# Shaping a nanobody for a Helcococcus ATPase domain

The target, a histidine kinase/HSP90-like ATPase domain-containing protein from Helcococcus, presents a mostly helical site where greasy side chains lie among acidic and basic ones. A binder has to cover the nonpolar surface without burying charges that then lack a partner. All structures and changes in binding described here come from computation, not experiment.

The target sequence, possibly a single domain of the protein: MDNIKIDLPSNPQYLQMLRLSTASIANKVGFDIDKVEDVKVVVSEIFTYLLPDNDRILVNFDLSEKGLSICFVRNKIEKEEGLNDANFEIKKQILLYLSDDLQLEDEKITVIINKE

The starting nanobody: QVQLQESGGGLVQPGGSLRLSCAASGSILLIFLGGWYRQAPGKQREQVATIHNQYDMDYADSVKGRFTISRDNAKNTVYLQMNSLKPEDTAVYYCNARGITLEGPLGKSWGQGTQVTVSS

Numbering runs sequentially along each chain and follows no antibody scheme. Every swap is in the nanobody, whose binding loops are CDR1, CDR2 and CDR3, and target residues are marked as such. Each design is compared with the parent sequence, the best one so far.

## L33H, N53H and D56Y

What do three new rings in CDR1 and CDR2 do? Computed binding goes down, and no reliable pose emerges. In the parent sequence, L33 rests against target E37 and N53 skims the site. D56 forms a salt bridge with target R19, hydrogen-bonds to target S44 and touches target L15. The rings may crowd this region, but their effects cannot be separated.

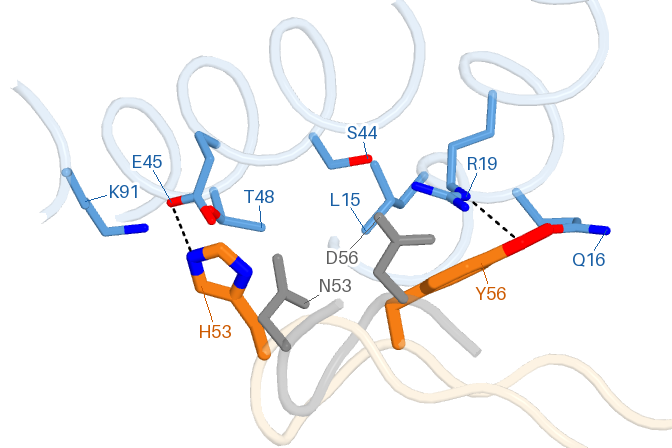
D56Y and N53H near target L15, R19, S44 and T48, with old side chains gray, new ones orange and target residues blue. These views use one predicted model apiece and draw its polar contacts as dashes; the text counts only contacts that most of the models share.

## F32Y, Y55V and R98H

How does one swap in each loop fare? The design is a poorer predicted binder and cannot be placed with confidence. F32 normally lies against target V41, I94 and Y97, Y55 covers target P12, T48 and L51, and R98 pairs with target D38. An added hydroxyl, a lost ring and a shorter, mostly neutral partner for the acid could each contribute.

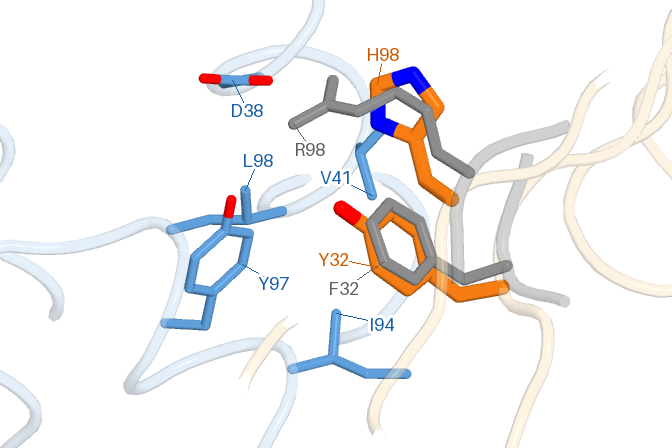
F32Y and R98H with target D38, V41, I94 and Y97.

## F32D and R98D

What if CDR1 and CDR3 each gain an aspartate? The modelled interaction gets weaker, with no dependable pose. Replacing F32 would put a charge by the nonpolar target V41 and I94, while replacing R98 would turn attraction to target D38 into repulsion.

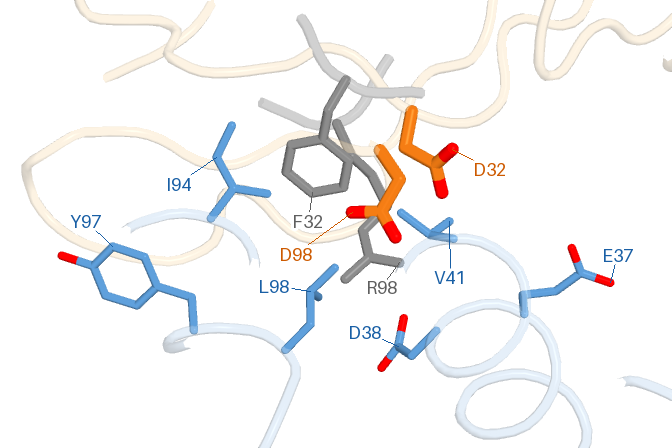
F32D and R98D with target E37, D38, V41 and I94.

## H52D and D58Q

Can an acid move from one CDR2 position to another? This design is inferior by the score, and its placement is uncertain. H52 hydrogen-bonds to target R19 and touches target V41. D58 bridges target R19 and K40 and hydrogen-bonds to target Q16. Neutral glutamine cannot form those salt bridges, and an acid at 52 may sit too near target E37.

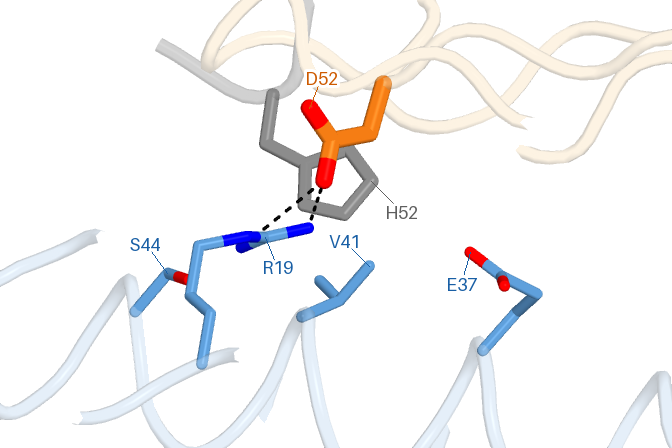
H52D with target R19, E37, V41 and S44.

## L30A, F32W and Y55R

What follows from resizing two CDR1 residues and adding a CDR2 charge? The design is expected to be a weaker binder and finds no convincing pose. Alanine probably cannot reach target I90 and I94 as L30 does. Tryptophan may overfill the space F32 occupies, and arginine brings charge to the largely nonpolar patch under Y55.

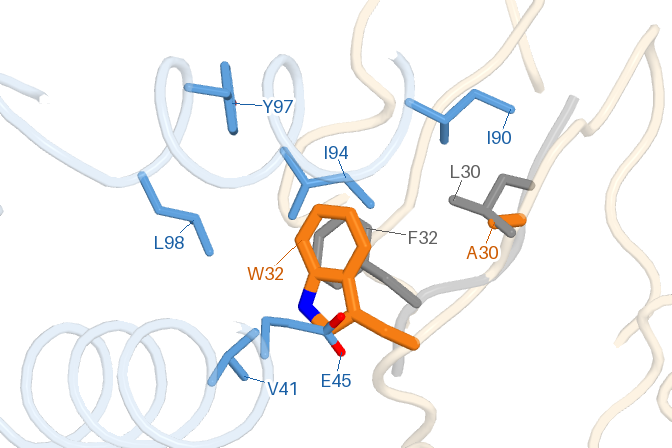
F32W and L30A with target V41, I90, I94 and Y97.

## Y55F and D56N

How do two conservative CDR2 swaps compare? Computed binding drops, and the pose becomes unreliable. Phenylalanine keeps the ring that meets target P12, T48 and L51 but lacks the hydroxyl. Asparagine keeps the size of D56 without its charge for target R19. Either loss could matter.

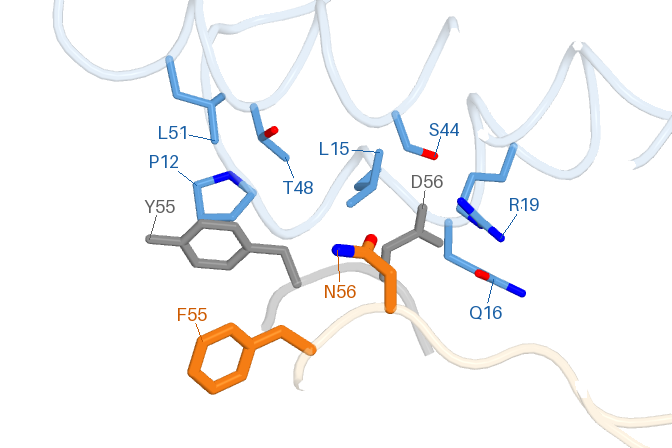
D56N and Y55F with target P12, R19, S44, T48 and L51.

## Y55F, D56Q and D58T

What happens when Y55F accompanies the replacement of both CDR2 aspartates? The result is a poorer predicted binder without a trustworthy pose. No acid remains at 56 or 58 to meet target R19 and K40, a plausible cost, though the change at 55 clouds that reading.

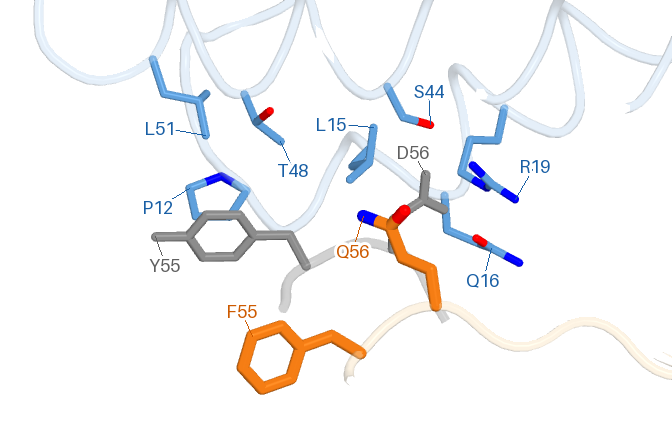
D56Q and Y55F with target P12, L15, R19 and T48.

## L30F, L33F and R98A

How do two CDR1 phenylalanines and a CDR3 alanine fare? The modelled interaction weakens, leaving the pose unresolved. The rings add bulk where the leucines meet target I90, I94 and E37. Alanine gives up the salt bridge to target D38, making this another unsuccessful design without R98.

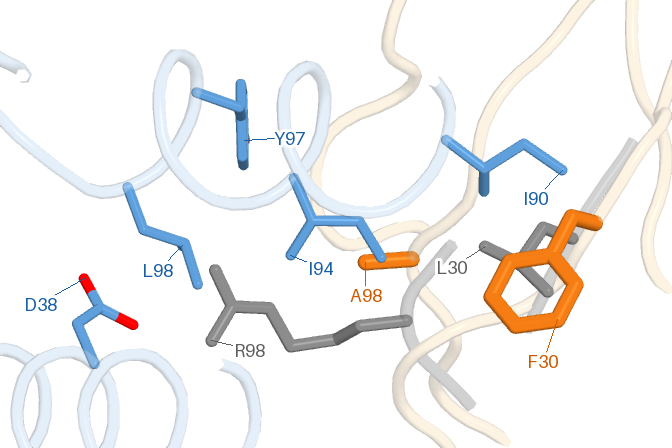
L30F and R98A with target D38, I90 and I94.

## L30F, Y55K and P105T

What does this combination across all three loops do? Computed binding stays about level, so the parent sequence is kept. The pose shifts: F30 only grazes target I90, while K55 and T105 lose the steady contacts of Y55 and P105, the latter with target Y97. Nanobody F32 and D56 also lose contacts. New ones may compensate, as nanobody L33 reaches target V41 and nanobody Y37 meets target I33 and E37.

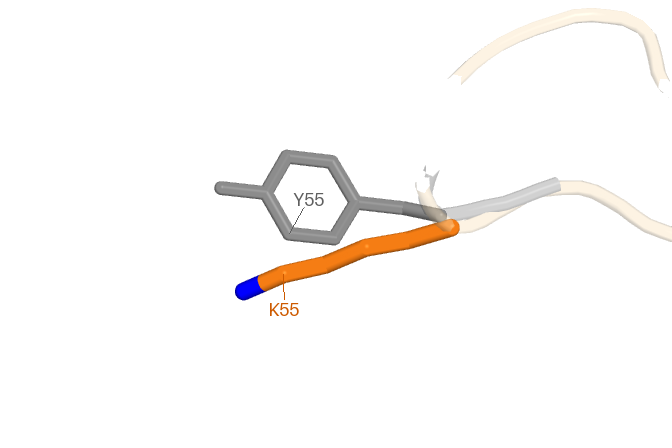
Y55K, with the old binder laid onto the new pose and no target residue close enough to be drawn.

## F32I and L33V

How do branched aliphatic residues serve in CDR1? The design is inferior by the score, with no secure placement. Both remain hydrophobic, but isoleucine may not span target V41, I94 and Y97 like a flat ring, and valine has less reach toward target E37.

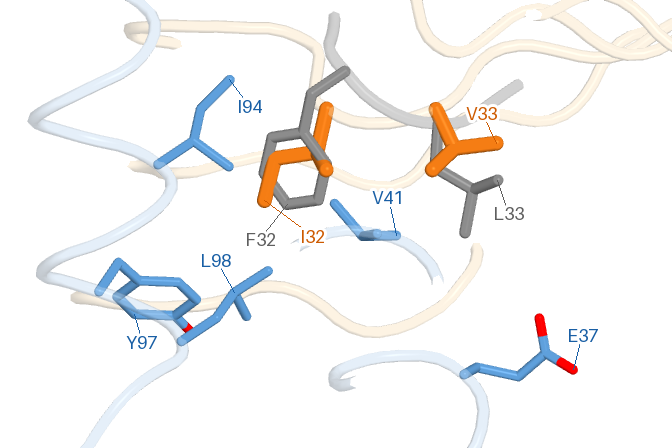
F32I and L33V with target E37, V41, I94 and Y97.

## Y55W and I100A

What about a larger ring in CDR2 and a smaller residue in CDR3? Computed binding falls, and no pose is well supported. I100 only brushes target Q93, which casts suspicion on the fit of tryptophan among target P12, T48 and L51, though neither swap is tested alone.

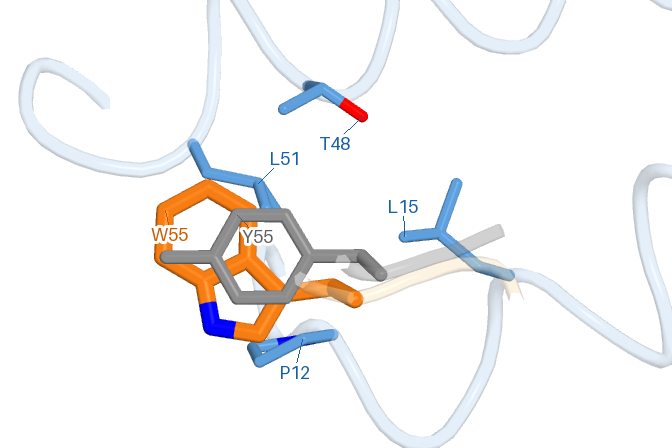
Y55W with target P12, L15, T48 and L51.

## L30I and M57I

What changes with an isoleucine in both CDR1 and CDR2? The modelled interaction is essentially unchanged, and the parent sequence stays. I30 keeps target I90 but loses target I94, and I57 drops a faint contact with target Q16. Nanobody I100 settles against target Q93 while D56 leaves target L15, so small gains and losses may cancel.

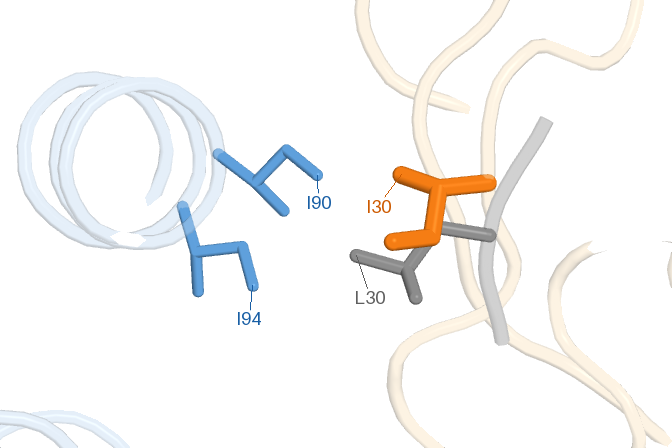
L30I with target I90 and I94.

## L33Q, D56A and M57I

How does M57I fare with a CDR1 glutamine and a CDR2 alanine? This is a better predicted binder, and it becomes the parent sequence. A56 still touches target R19 but gives up the salt bridge and the hydrogen bond to target S44. Q33 lightly meets target E37 and V41, and I57 skims target Q16 and R19. Nanobody N53 gains a hydrogen bond to target T48, perhaps because a smaller residue at 56 lets the loop settle.

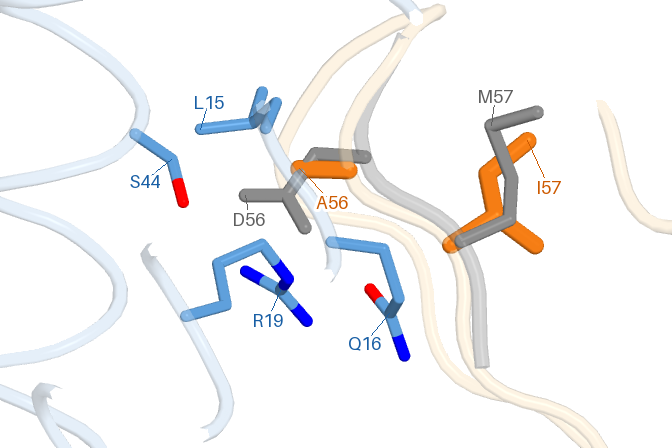
D56A and M57I with target L15, Q16, R19 and S44.

## Q33Y, A56E and L106R

What comes of a larger side chain in every loop? Computed binding goes down sharply, and the pose is no longer credible. Glutamate could in principle pair with target R19, but may need more room than A56 occupies. Tyrosine and arginine replace residues with only light contacts, near target E37 and Y97 respectively, and may share the blame.

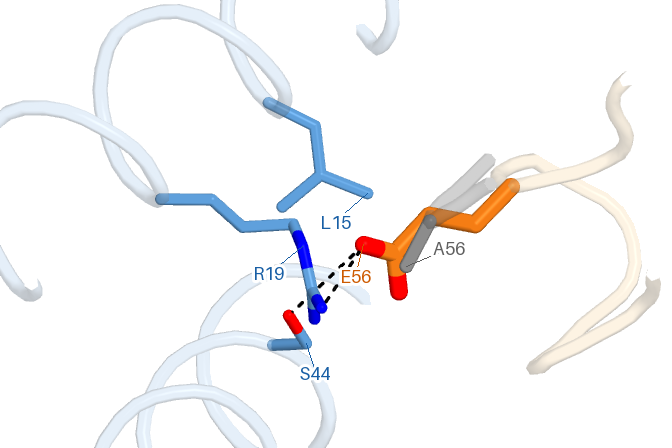
A56E with target L15, R19 and S44.

## L30W, I100L and L106I

How does this hydrophobic reshaping of CDR1 and CDR3 compare? The modelled interaction gets stronger, and all three swaps carry forward. L30 had come to touch target I90 and I94 only lightly, whereas W30 sits firmly against target I90. Position 100 trades target I94 for I90 and Q93, and 106 still grazes target Y97. Fuller coverage of target I90 is a likely explanation.

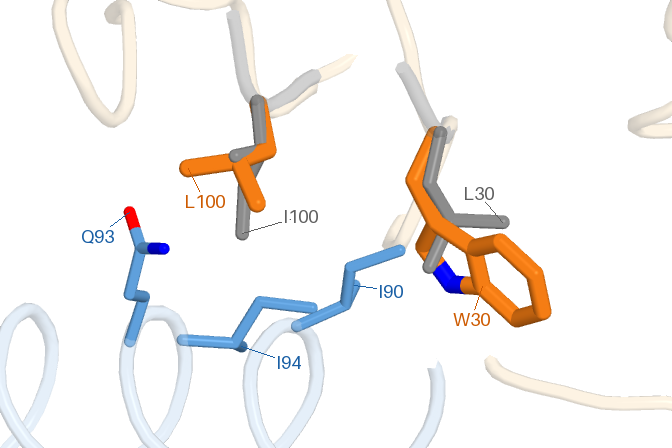
I100L and L30W with target I90, Q93 and I94.

## I57F and G107E

What do a CDR2 ring and a CDR3 acid bring? The design is superior by the score and becomes the parent sequence. F57 brushes target Q16 and R19 just as isoleucine does, and E107 loses the glycine's slight contact with target Y97. These contacts do not explain the gain.

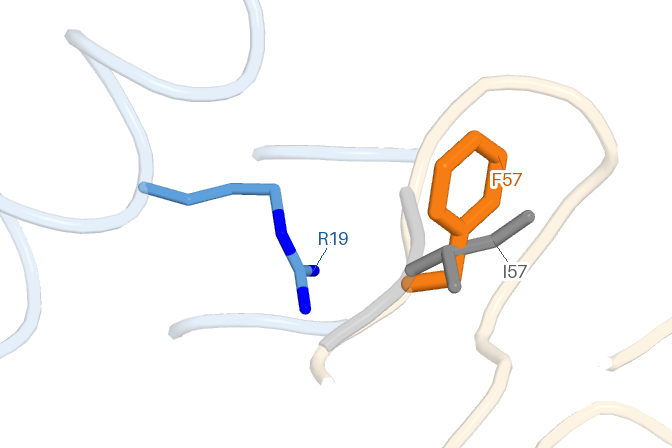
I57F beside target R19.

## F32L, Y55F and F57S

What if all three of these aromatic residues change? The design is expected to be a much weaker binder and has no reliable pose. Leucine removes the ring that now meets target I94, Y97 and L98. Position 55 loses its hydroxyl, and serine replaces a ring lying near target Q16 and R19. No swap is isolated, though changes at 32 and 55 recur in poorer designs.

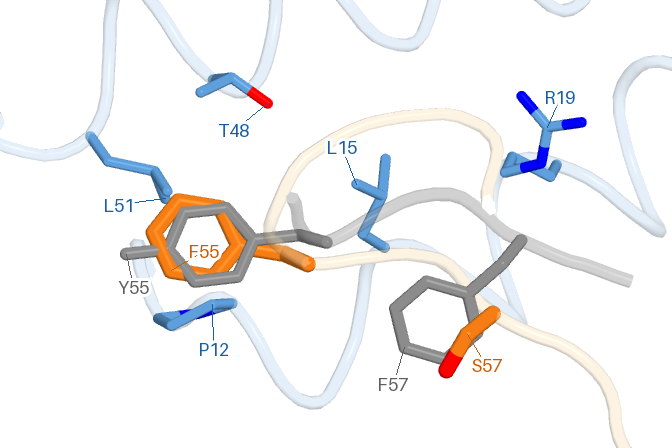
Y55F and F57S with target P12, R19, T48 and L51.

## L29G, Y55V and P105W

How do two smaller residues and a CDR3 tryptophan fare? The modelled interaction becomes far weaker. V55 touches target L15 in place of P12, T48 and L51. W105 keeps target Y97, and position 29 has no steady contact either way. Nanobody H52 trades its hydrogen bond to target R19 for one to target E45, and F32 slips from target Y97 and L98 toward V41. Losing the tyrosine may unsettle the wider interface.

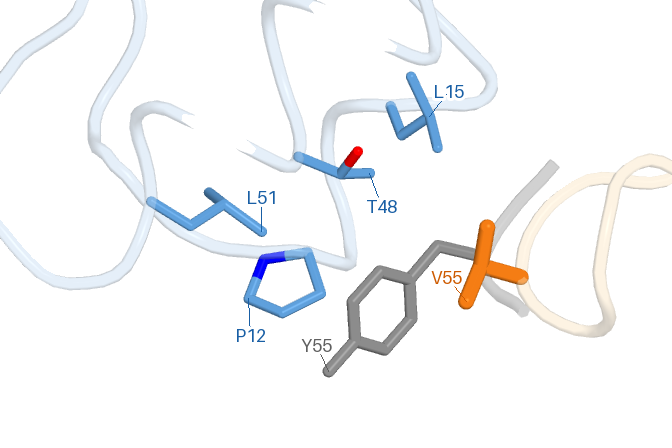
Y55V with target P12, L15, T48 and L51.

## A56G, P105T and I106V

What follows from trimming positions 56 and 106 and replacing the CDR3 proline? Computed binding goes up, and the swaps are kept. G56 only skims target L15, R19 and S44. T105 releases target Y97, which V106 now touches. Nanobody L29 gains target I90, and F32 exchanges target Y97 for V41. The loops may seat better together, but no single swap can take the credit.

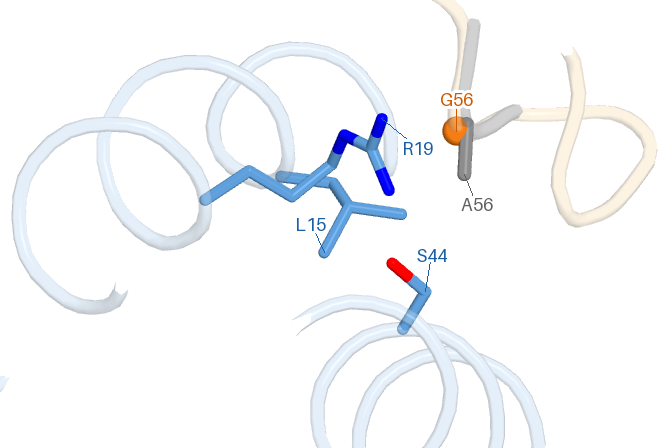
A56G with target L15, R19 and S44.

## The resulting nanobody

The design with A56G, P105T and I106V is the best overall, a far better predicted binder than the start, with a confidently modelled interface.

Its sequence: QVQLQESGGGLVQPGGSLRLSCAASGSILWIFQGGWYRQAPGKQREQVATIHNQYGFDYADSVKGRFTISRDNAKNTVYLQMNSLKPEDTAVYYCNARGLTLEGTVEKSWGQGTQVTVSS

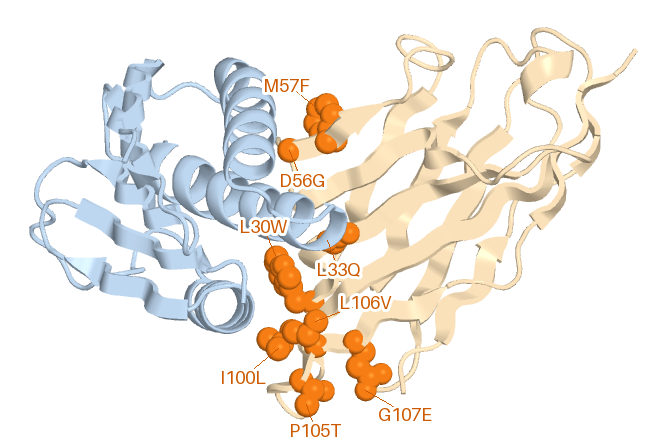
The whole final complex, with the target pale blue, the binder pale orange and side chains that differ from the start as orange spheres.

## What this target wants from a binder

The predictions favor broad hydrophobic coverage around target I90 and I94, supplied by nanobody L29, W30 and L100. W30 also reaches target N87 and K91. They favor phenylalanine at 32 against target V41, I94 and L98, and tyrosine at 55 over target P12, T48 and L51, with V106 covering target Y97.

The favored polar contacts are an acid at nanobody 58 for target R19 and K40, and arginine at 98 for target D38. Nanobody H52 hydrogen-bonds to target R19 and E37, and N53 to target T48 and the backbone of S44. At 56, alanine or glycine appears in improved designs despite giving up a salt bridge.

The predictions argue against bulk at 56 and against replacing F32, H52, D58 or R98. No design that replaces Y55 improves, and the one that holds level shifts its pose. Because the swaps always come in groups, these preferences are inferences about each position.